# Nanobody design against an HPF/RaiA family ribosome-associated protein

Target, from Aromatoleum sp.: MQLPLQIVFHGLDPSEAIEARIRAKVEKLETFHHGIMSCRVTVEQQRGHRNHDHRFNVRVDLHIPGHELAVNRNHDADVYVALRDAFNAAGRLLEDEVRQQRGAVKAHELPQHGRIARLDVDGGHGYIETPTGEEVYFSRENVIEPPFENIEVGAEVQFLLEPGKNTLLARRVTVGKHEFGA

Starting nanobody, numbered sequentially: QVQLQQSGGGLVQAGGSLRLSCAASGRTYEIVRTGWFRQAPGKEREFVGGILSFGGPTTYADSVRGRFTISRDDAKATVYLQMNSLKPEDTAVYYCATLRGSGSRYSASGYDIWGQGTQVTVSS

Co-folded model of the target and the binder:
């Protein structure tokens, strides 16, 4: 697992068992959703409103291209139920976002343009930021020129936008200045 | 609850620099993103830039890219906006705001907690 993960405990001591479960859940989520750029999981415990209850809240915050997603779930007695429910909800939210993005993408024959915002050289991918601030994912195989290893953050690029398997994808990425069509 | 306190701002000559601060208190671990917005007289509020609380890139409006830098100090729960090479068109009231739920980073309507605002005036 290579994405940044922050785990926060509030109202209870850190637990290696809970952290291990969280890491496994994040790894599973990442297996199905390649567009996750970072994640924060917050586990909170507070006294319940009923005698003998301990309310657990698990919050999952996700950063994906162009959006931040947040979900949380509660359980009166079992933090692992709250974890399971929160990550199931996060998975559905990611699936809904991918479907919504596919429905909004139109076939374009004209190049789009942007700047390289982030590169993961070891992971073989990066993100392009458009003039409107949108982030678009690309991988090494999507690059026409120069070779991916020679691309620098901040470089101006042209690309074609299309739906990918799990996110919107920039393909035919070429370093060069944008020419607005006349 | 989350509360935001802004500081900094003021009058500066064109080409100059200012740093704005946005200090958060309360349940700061619920903050997903802190955004900076600005509003010039007679204009609509516009996005300036934003920073994520748990990794990820900073983002900027094109009008300020390369001149403004956003950073954070997690120990102080504070986000900074460093404004360099200021121009008269940067004159505005600047607001910081936090996004605690799902939402678009660029729309003011998605942010639910706002700082009080600080005036930045850039003279010719």
């Amino acid at each position: 697992m290579q994405l940044p993960l922050q785990i926060v405990f509030h109202g209870l001591d850190p637990s290696e068992a809970i952290e291990a479960r969280i890491r496994a859940k994040v790894e599973k989520l990442e297996t199905f959703h390649h567009g996750i750029m970072s994640c924060r999981v917050t586990v909170e415990q507070q006294r319940g409103h009923r005698n003998h209850d301990h309310r657990f809240n698990v919050r999952v915050d996700l950063h994906i291209p162009g959006h931040e997603l947040a979900v949380n779930r509660n359980h009166d007695a079992d933090v692992y139920v709250a974890l399971r429910d929160a990550f199931n909800a996060a998975g559905r939210l990611l699936e809904d976002e991918v479907r919504q993005q596919r429905g909004a993408v139109k076939a374009h024959e004209l190049p789009q343009h942007g700047r390289i915002a982030r590169l993961d050289v070891d992971g073989g991918h990066g993100y392009i930021e458009t003039p409107t601030g949108e982030e678009v994912y690309f991988s090494r195989e999507n690059v026409i020129e120069p070779p991916f290893e020679n691309i620098e953050v901040g470089a101006e690029v042209q690309f074609l936008l299309e739906p990918g398997k799990n996110t919107l994808l920039a393909r035919r990425v070429t370093v060069g200045k944008h020419e607005f069509g006349a | 609850q989350v509360q935001l306190q802004q500081s900094g701002g003021g009058l500066v000559q064109a080409g100059g620099s200012l740093r704005l601060s946005c200090a958060a208190s309360g349940r700061t671990y619920e903050i997903v993103r802190t955004g900076w917005f600005r509003q010039a007289p007679g204009k609509e509020r516009e996005f300036v830039g934003g920073i994520l609380s748990f990794g990820g890139p900073t983002t900027y409006a094109d009008s300020v890219r390369g001149r403004f830098t956003i950073s954070r100090d997690d120990a102080k729960a504070t986000v900074y906006l460093q404004m360099n090479s200021l121009k008269p068109e940067d004159t505005a009231v600047y607001y910081c705001a936090t996004l605690r739920g799902s939402g678009s980073r660029y729309s003011a309507s998605g942010y639910d907690i706002w700082g009080q605002g600080t005036q930045v005036t850039v003279s010719s």

Every structure and outcome here is a computed prediction, not an experimental measurement.

## Mutant 1

Q: Nanobody Val32 (CDR1) lies against target Asp61 and Glu68. In CDR3, Leu99 grazes target Glu68, and Arg100's backbone hydrogen-bonds to target Arg59. What follows from valine 32 to isoleucine, leucine 99 to arginine and arginine 100 to leucine?

A: The mutant scores above the start and becomes the running best. Ile32 and Leu100 preserve the old contacts, while Arg99 gains a salt bridge to target Glu68. Positive charge may suit that acid better than the neighbourhood of Arg59.

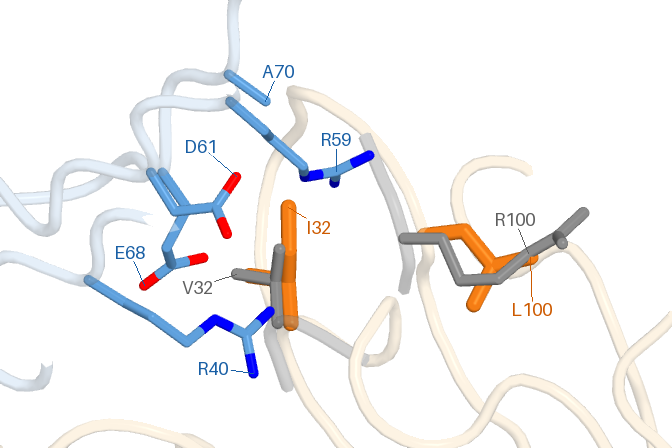
Substitutions at 32 and 100 near target Arg59, Asp61 and Glu68, with old side chains gray, new ones orange and target residues blue. Each close-up shows one of several predicted models, with close polar atoms joined by dashes; the discussion ignores those that don't recur across predictions.

## Mutant 2

Q: Arg27 (CDR1) forms a salt bridge with target Glu44, and Gly101 (CDR3) brushes target Arg59. How do arginine 27 to lysine and glycine 101 to threonine fare?

A: They score far below the running best, with no reliable binding arrangement. Lysine may reach the acid less well, or branched threonine may strain the loop.

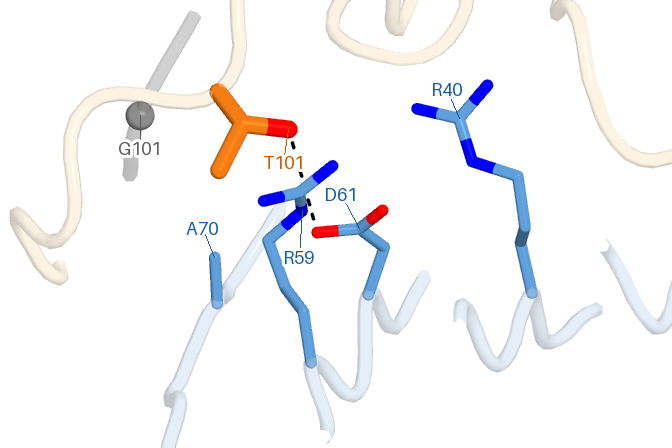
Glycine 101 to threonine, near target Arg59 and Ala70.

## Mutant 3

Q: Phe54 (CDR2) rests on target residues 38–40 and 61–63, its backbone hydrogen-bonding to Ser38. Tyr106 (CDR3) covers target Gly133. What about phenylalanine 54 to tyrosine with tyrosine 106 to phenylalanine?

A: The pair is predicted to be strongly deleterious, and placement becomes uncertain. The new hydroxyl at 54 may lack a partner.

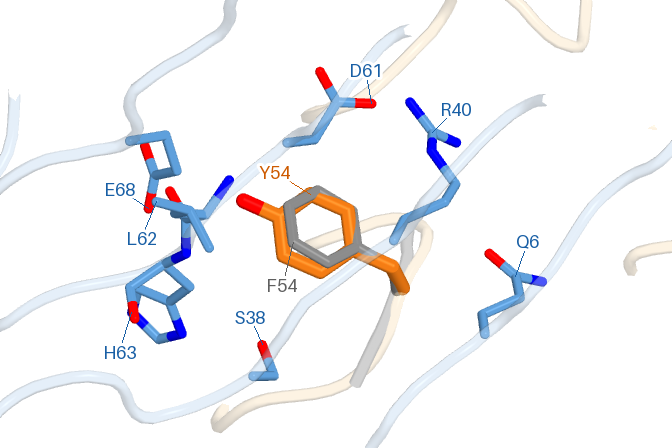
Phenylalanine 54 to tyrosine, overlaid on the earlier pose near target Ser38 and His63.

## Mutant 4

Q: Tyr29 (CDR1) hydrogen-bonds to target His10, Arg40 and Glu44. Thr59 (CDR2) skims target Glu129 and Gly133, and Gly103 (CDR3) pairs backbones with target Glu68. What happens with tyrosine 29 to serine, threonine 59 to leucine and glycine 103 to alanine?

A: The mutant scores far below the running best and cannot be placed confidently. Serine probably cannot replace the ring's reach, though any substitution could be responsible.

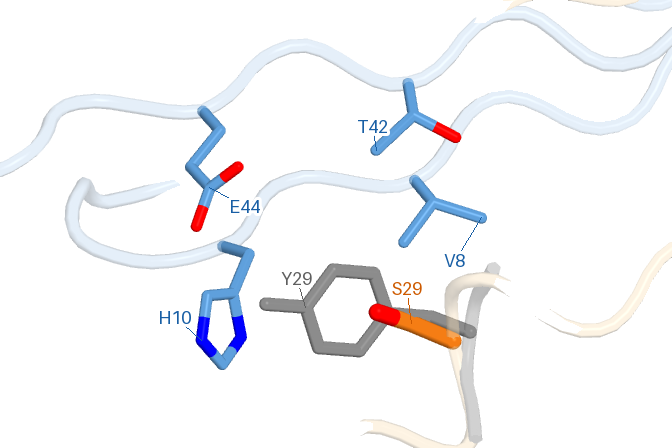
Tyrosine 29 to serine, overlaid on the earlier pose near target His10 and Glu44.

## Mutant 5

Q: Ile32 contacts target Asp61 and Glu68, while Thr59 is peripheral. What do isoleucine 32 to valine and threonine 59 to methionine do?

A: They are predicted to be strongly deleterious, leaving no dependable pose. Valine served in the starting design, casting suspicion on Met59, but the contacts offer no explanation.

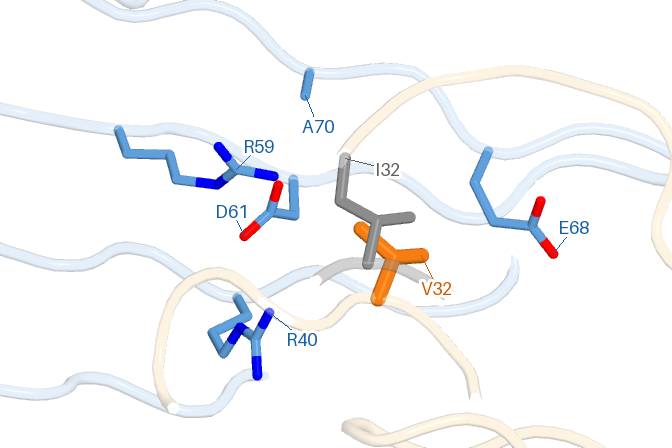
Isoleucine 32 to valine, near target Asp61 and Glu68.

## Mutant 6

Q: Glu30 (CDR1) sits near like-charged target Glu44, Phe54 occupies its patch, and Arg105 (CDR3) bridges target Glu68 and Glu135. How do glutamate 30 to asparagine, phenylalanine 54 to tryptophan and arginine 105 to aspartate compare?

A: They score far below the running best, without a credible pose. Asp105 plausibly turns attraction to two acids into repulsion.

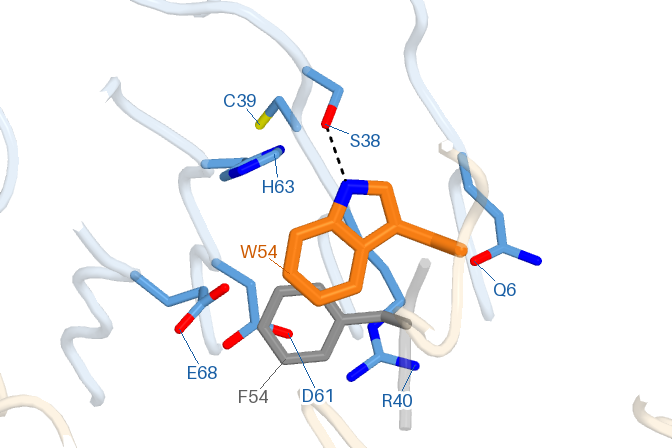
Phenylalanine 54 to tryptophan, near target Ser38 and His63.

## Mutant 7

Q: Gly55 (CDR2) grazes target Ser38, and Tyr106 lies on target Gly133. What comes of glycine 55 to alanine and tyrosine 106 to valine?

A: The pair is predicted to be neutral and is not kept. Ala55 still grazes target Ser38, Val106 skims Thr132 and Gly133, and the nanobody's Phe54 loses its backbone hydrogen bond. The ring at 106 seems dispensable.

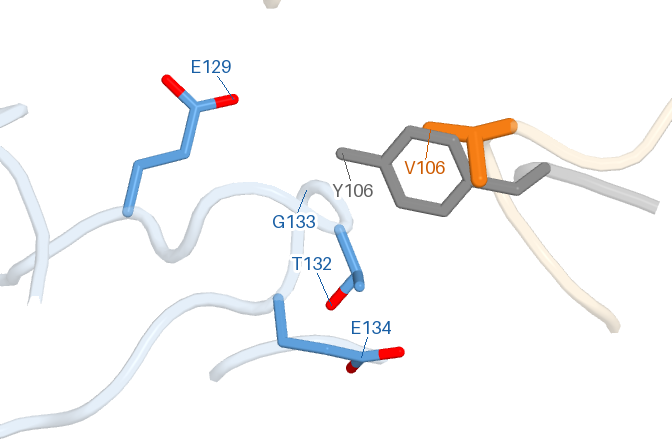
Tyrosine 106 to valine, near target Thr132 and Gly133.

## Mutant 8

Q: Phe54 packs broadly, Pro57 (CDR2) brushes target His63 and Glu135, and Arg105 holds two salt bridges. What about phenylalanine 54 to threonine, proline 57 to leucine and arginine 105 to valine?

A: This mutant scores far below the running best, its position unresolved. Losing both a ring and a charge probably removes too much.

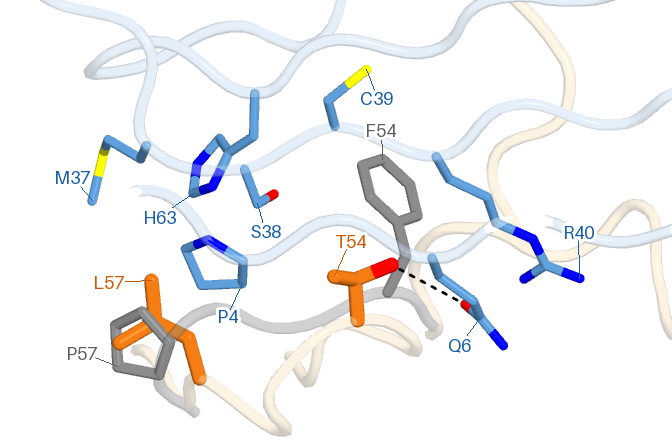
Phenylalanine 54 to threonine and proline 57 to leucine, near target Ser38 and His63.

## Mutant 9

Q: With Glu30 near target Glu44 and Phe54 against target Ser38 and His63, how do glutamate 30 to aspartate and phenylalanine 54 to tyrosine fare?

A: Together they are predicted to be strongly deleterious, and no trustworthy pose emerges. Tyr54 is again suspect, though never tested alone.

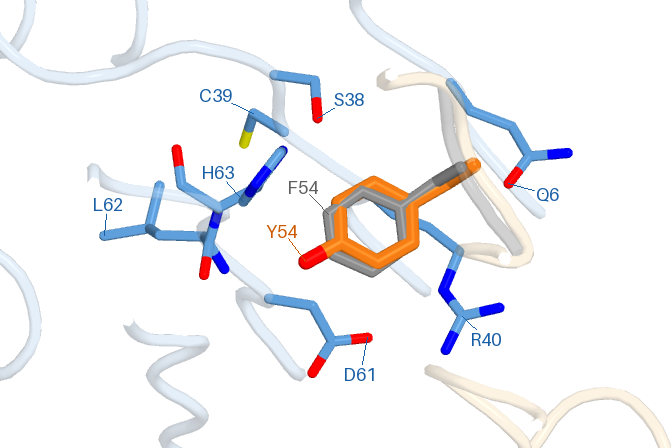
Phenylalanine 54 to tyrosine, overlaid on the earlier pose near target Arg40 and Asp61.

## Mutant 10

Q: Leu52 (CDR2) meets target His63 and Glu68, Arg99 pairs with that Glu68, and Tyr106 covers target Gly133. What follows from leucine 52 to phenylalanine, arginine 99 to alanine and tyrosine 106 to lysine?

A: The mutant scores below the running best. Phe52 keeps the same partners, Lys106 makes only glancing contact, and Ala99 has none that persists. The lost salt bridge likely matters, and Leu100's backbone bond to target Arg59 also disappears.

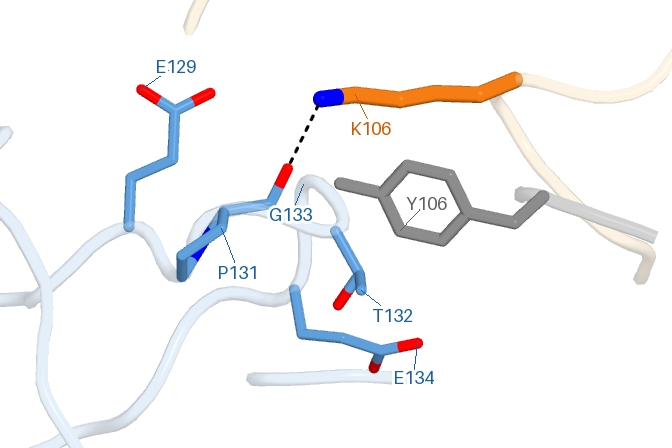
Tyrosine 106 to lysine, near target Pro131 and Gly133.

## Mutant 11

Q: Arg33 (CDR1) forms a salt bridge with target Glu68, and Phe54 spans its usual patch. What do arginine 33 to phenylalanine and phenylalanine 54 to tryptophan do?

A: They are predicted to be beneficial, giving a new running best. Trp54 reaches target Gln6 and hydrogen-bonds to Ser38. Phe33 hardly meets target Glu68, which the nanobody's Arg105 now packs against. With Arg99 and Arg105 present, a third arginine may have been redundant.

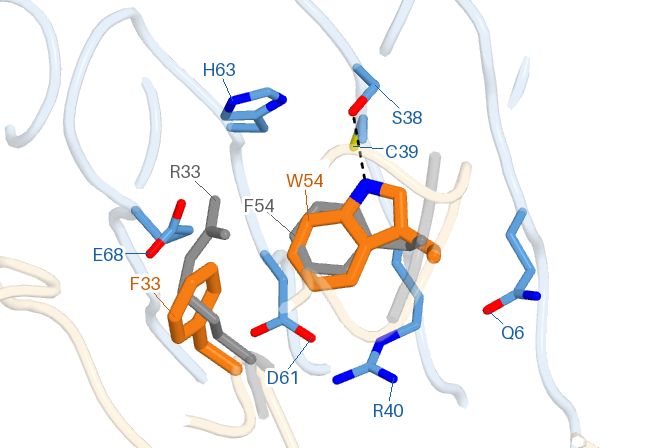
Substitutions at 33 and 54, near target Gln6, Ser38 and Glu68.

## Mutant 12

Q: Trp54 contacts target Gln6 and Ser38, while Arg105 binds target His63 and Glu68. What happens with tryptophan 54 to phenylalanine and arginine 105 to valine?

A: The mutant scores far below the running best. Phe54 recovers its earlier contacts and Tyr29 adds target Thr42, but Val105 makes no lasting contact. Since Phe54 served before, losing arginine is the likelier cause.

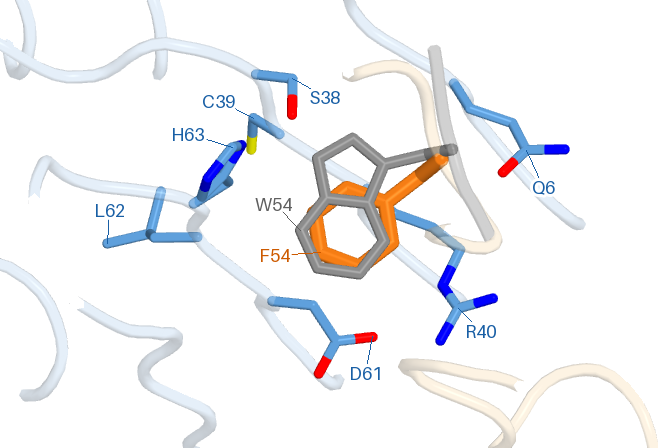
Tryptophan 54 to phenylalanine near target Gln6 and Ser38, with the old binder overlaid on the new pose.

## Mutant 13

Q: Trp54 reaches target Gln6, while Gly55 has no steady partner. How do tryptophan 54 to phenylalanine and glycine 55 to phenylalanine compare?

A: They score above the running best and are carried forward. Phe54 holds the central patch, and Phe55 covers target Pro4, Leu5, Gln6 and Ser38, although Arg105 packs less against target Glu68. Two rings probably bury more surface than one.

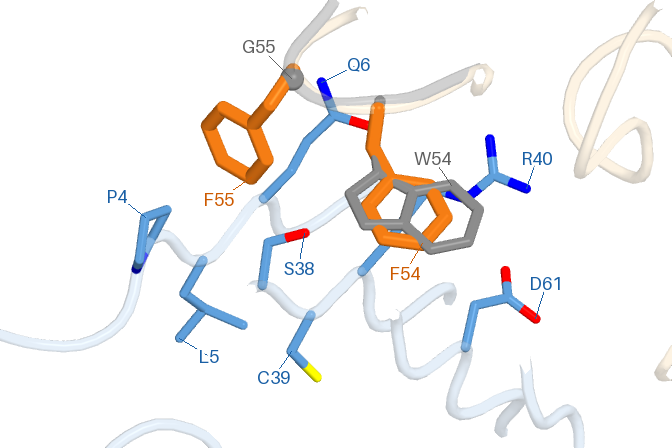
Substitutions at 54 and 55 near target Pro4, Gln6 and Ser38, with the old binder overlaid on the new pose.

## Mutant 14

Q: Glu30 remains near target Glu44, and Phe33 grazes target Glu68. What about glutamate 30 to aspartate with phenylalanine 33 to arginine?

A: The pair is predicted to be strongly deleterious, with no reliable placement. Arg33 was tolerated earlier and Asp30 also appears in mutant 9, so aspartate may disturb CDR1.

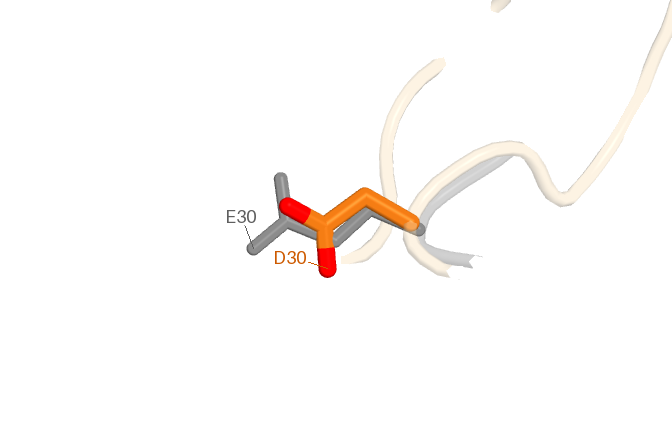
Glutamate 30 to aspartate, overlaid on the earlier pose, with no target residue close enough to draw.

## Mutant 15

Q: Phe54's partners include target His63, and Gly101 brushes target Arg59 and Ala70. What comes of phenylalanine 54 to leucine and glycine 101 to arginine?

A: They score below the running best. Leu54 trades target His63 for Leu62, and Arg101 stays marginal, while Tyr29 and Arg105 gain some packing. Leucine may fill the patch less well, or arginine may repel target Arg59.

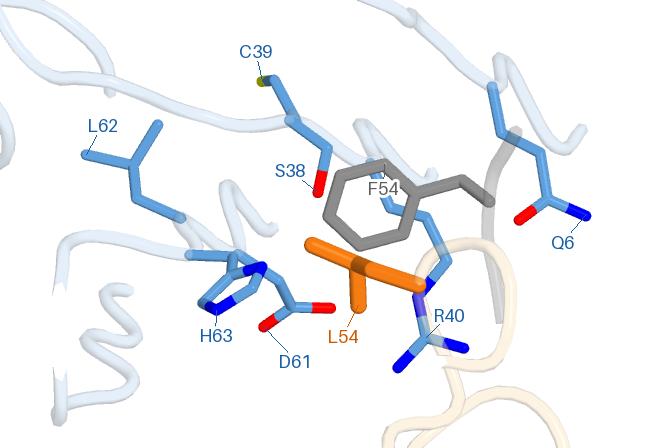
Phenylalanine 54 to leucine, near target Leu62 and His63.

## Mutant 16

Q: Tyr29 contacts target His10 and Glu44, Glu30 neighbours that Glu44, and Arg105 binds target His63 and Glu68. How do tyrosine 29 to arginine, glutamate 30 to aspartate and arginine 105 to valine fare?

A: They score far below the running best, and the pose is indeterminate. Two likely anchors vanish together, so blame cannot be divided.

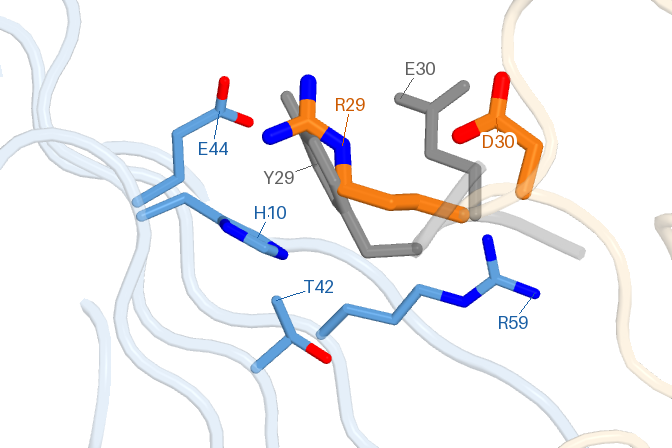
Substitutions at 29 and 30, near target His10 and Glu44.

## What the target wants

Mutant 13 is the overall best, scoring far above the start with a confidently predicted interface. It carries Ile32, Phe33, Phe55, Arg99 and Leu100.

Final sequence: QVQLQQSGGGLVQAGGSLRLSCAASGRTYEIIFTGWFRQAPGKEREFVGGILSFFGPTTYADSVRGRFTISRDDAKATVYLQMNSLKPEDTAVYYCATRLGSGSRYSASGYDIWGQGTQVTVSS

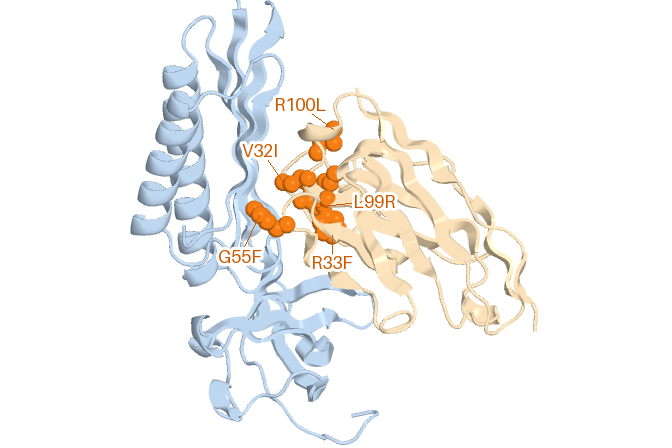
The final complex, with target pale blue, nanobody pale orange and side chains differing from the start as orange spheres.

The predictions favor phenylalanine or tryptophan at nanobody position 54, over the target strands bearing Ser38 and His63. Phe54 works well with a second ring at 55, reaching target Pro4 to Gln6. Target Glu68 suits arginines at 99 and 105, flanked by hydrophobic Ile32 and Leu52. Arg27 and Tyr29 engage target Glu44, while the backbones of Ile31 and Leu100 bond to target Arg40 and Arg59.

The predictions disfavor losing Arg105 above all, and also replacing Arg99, Tyr29 or Glu30, or placing tyrosine or smaller side chains at 54. Because substitutions always come in groups, each preference remains an inference.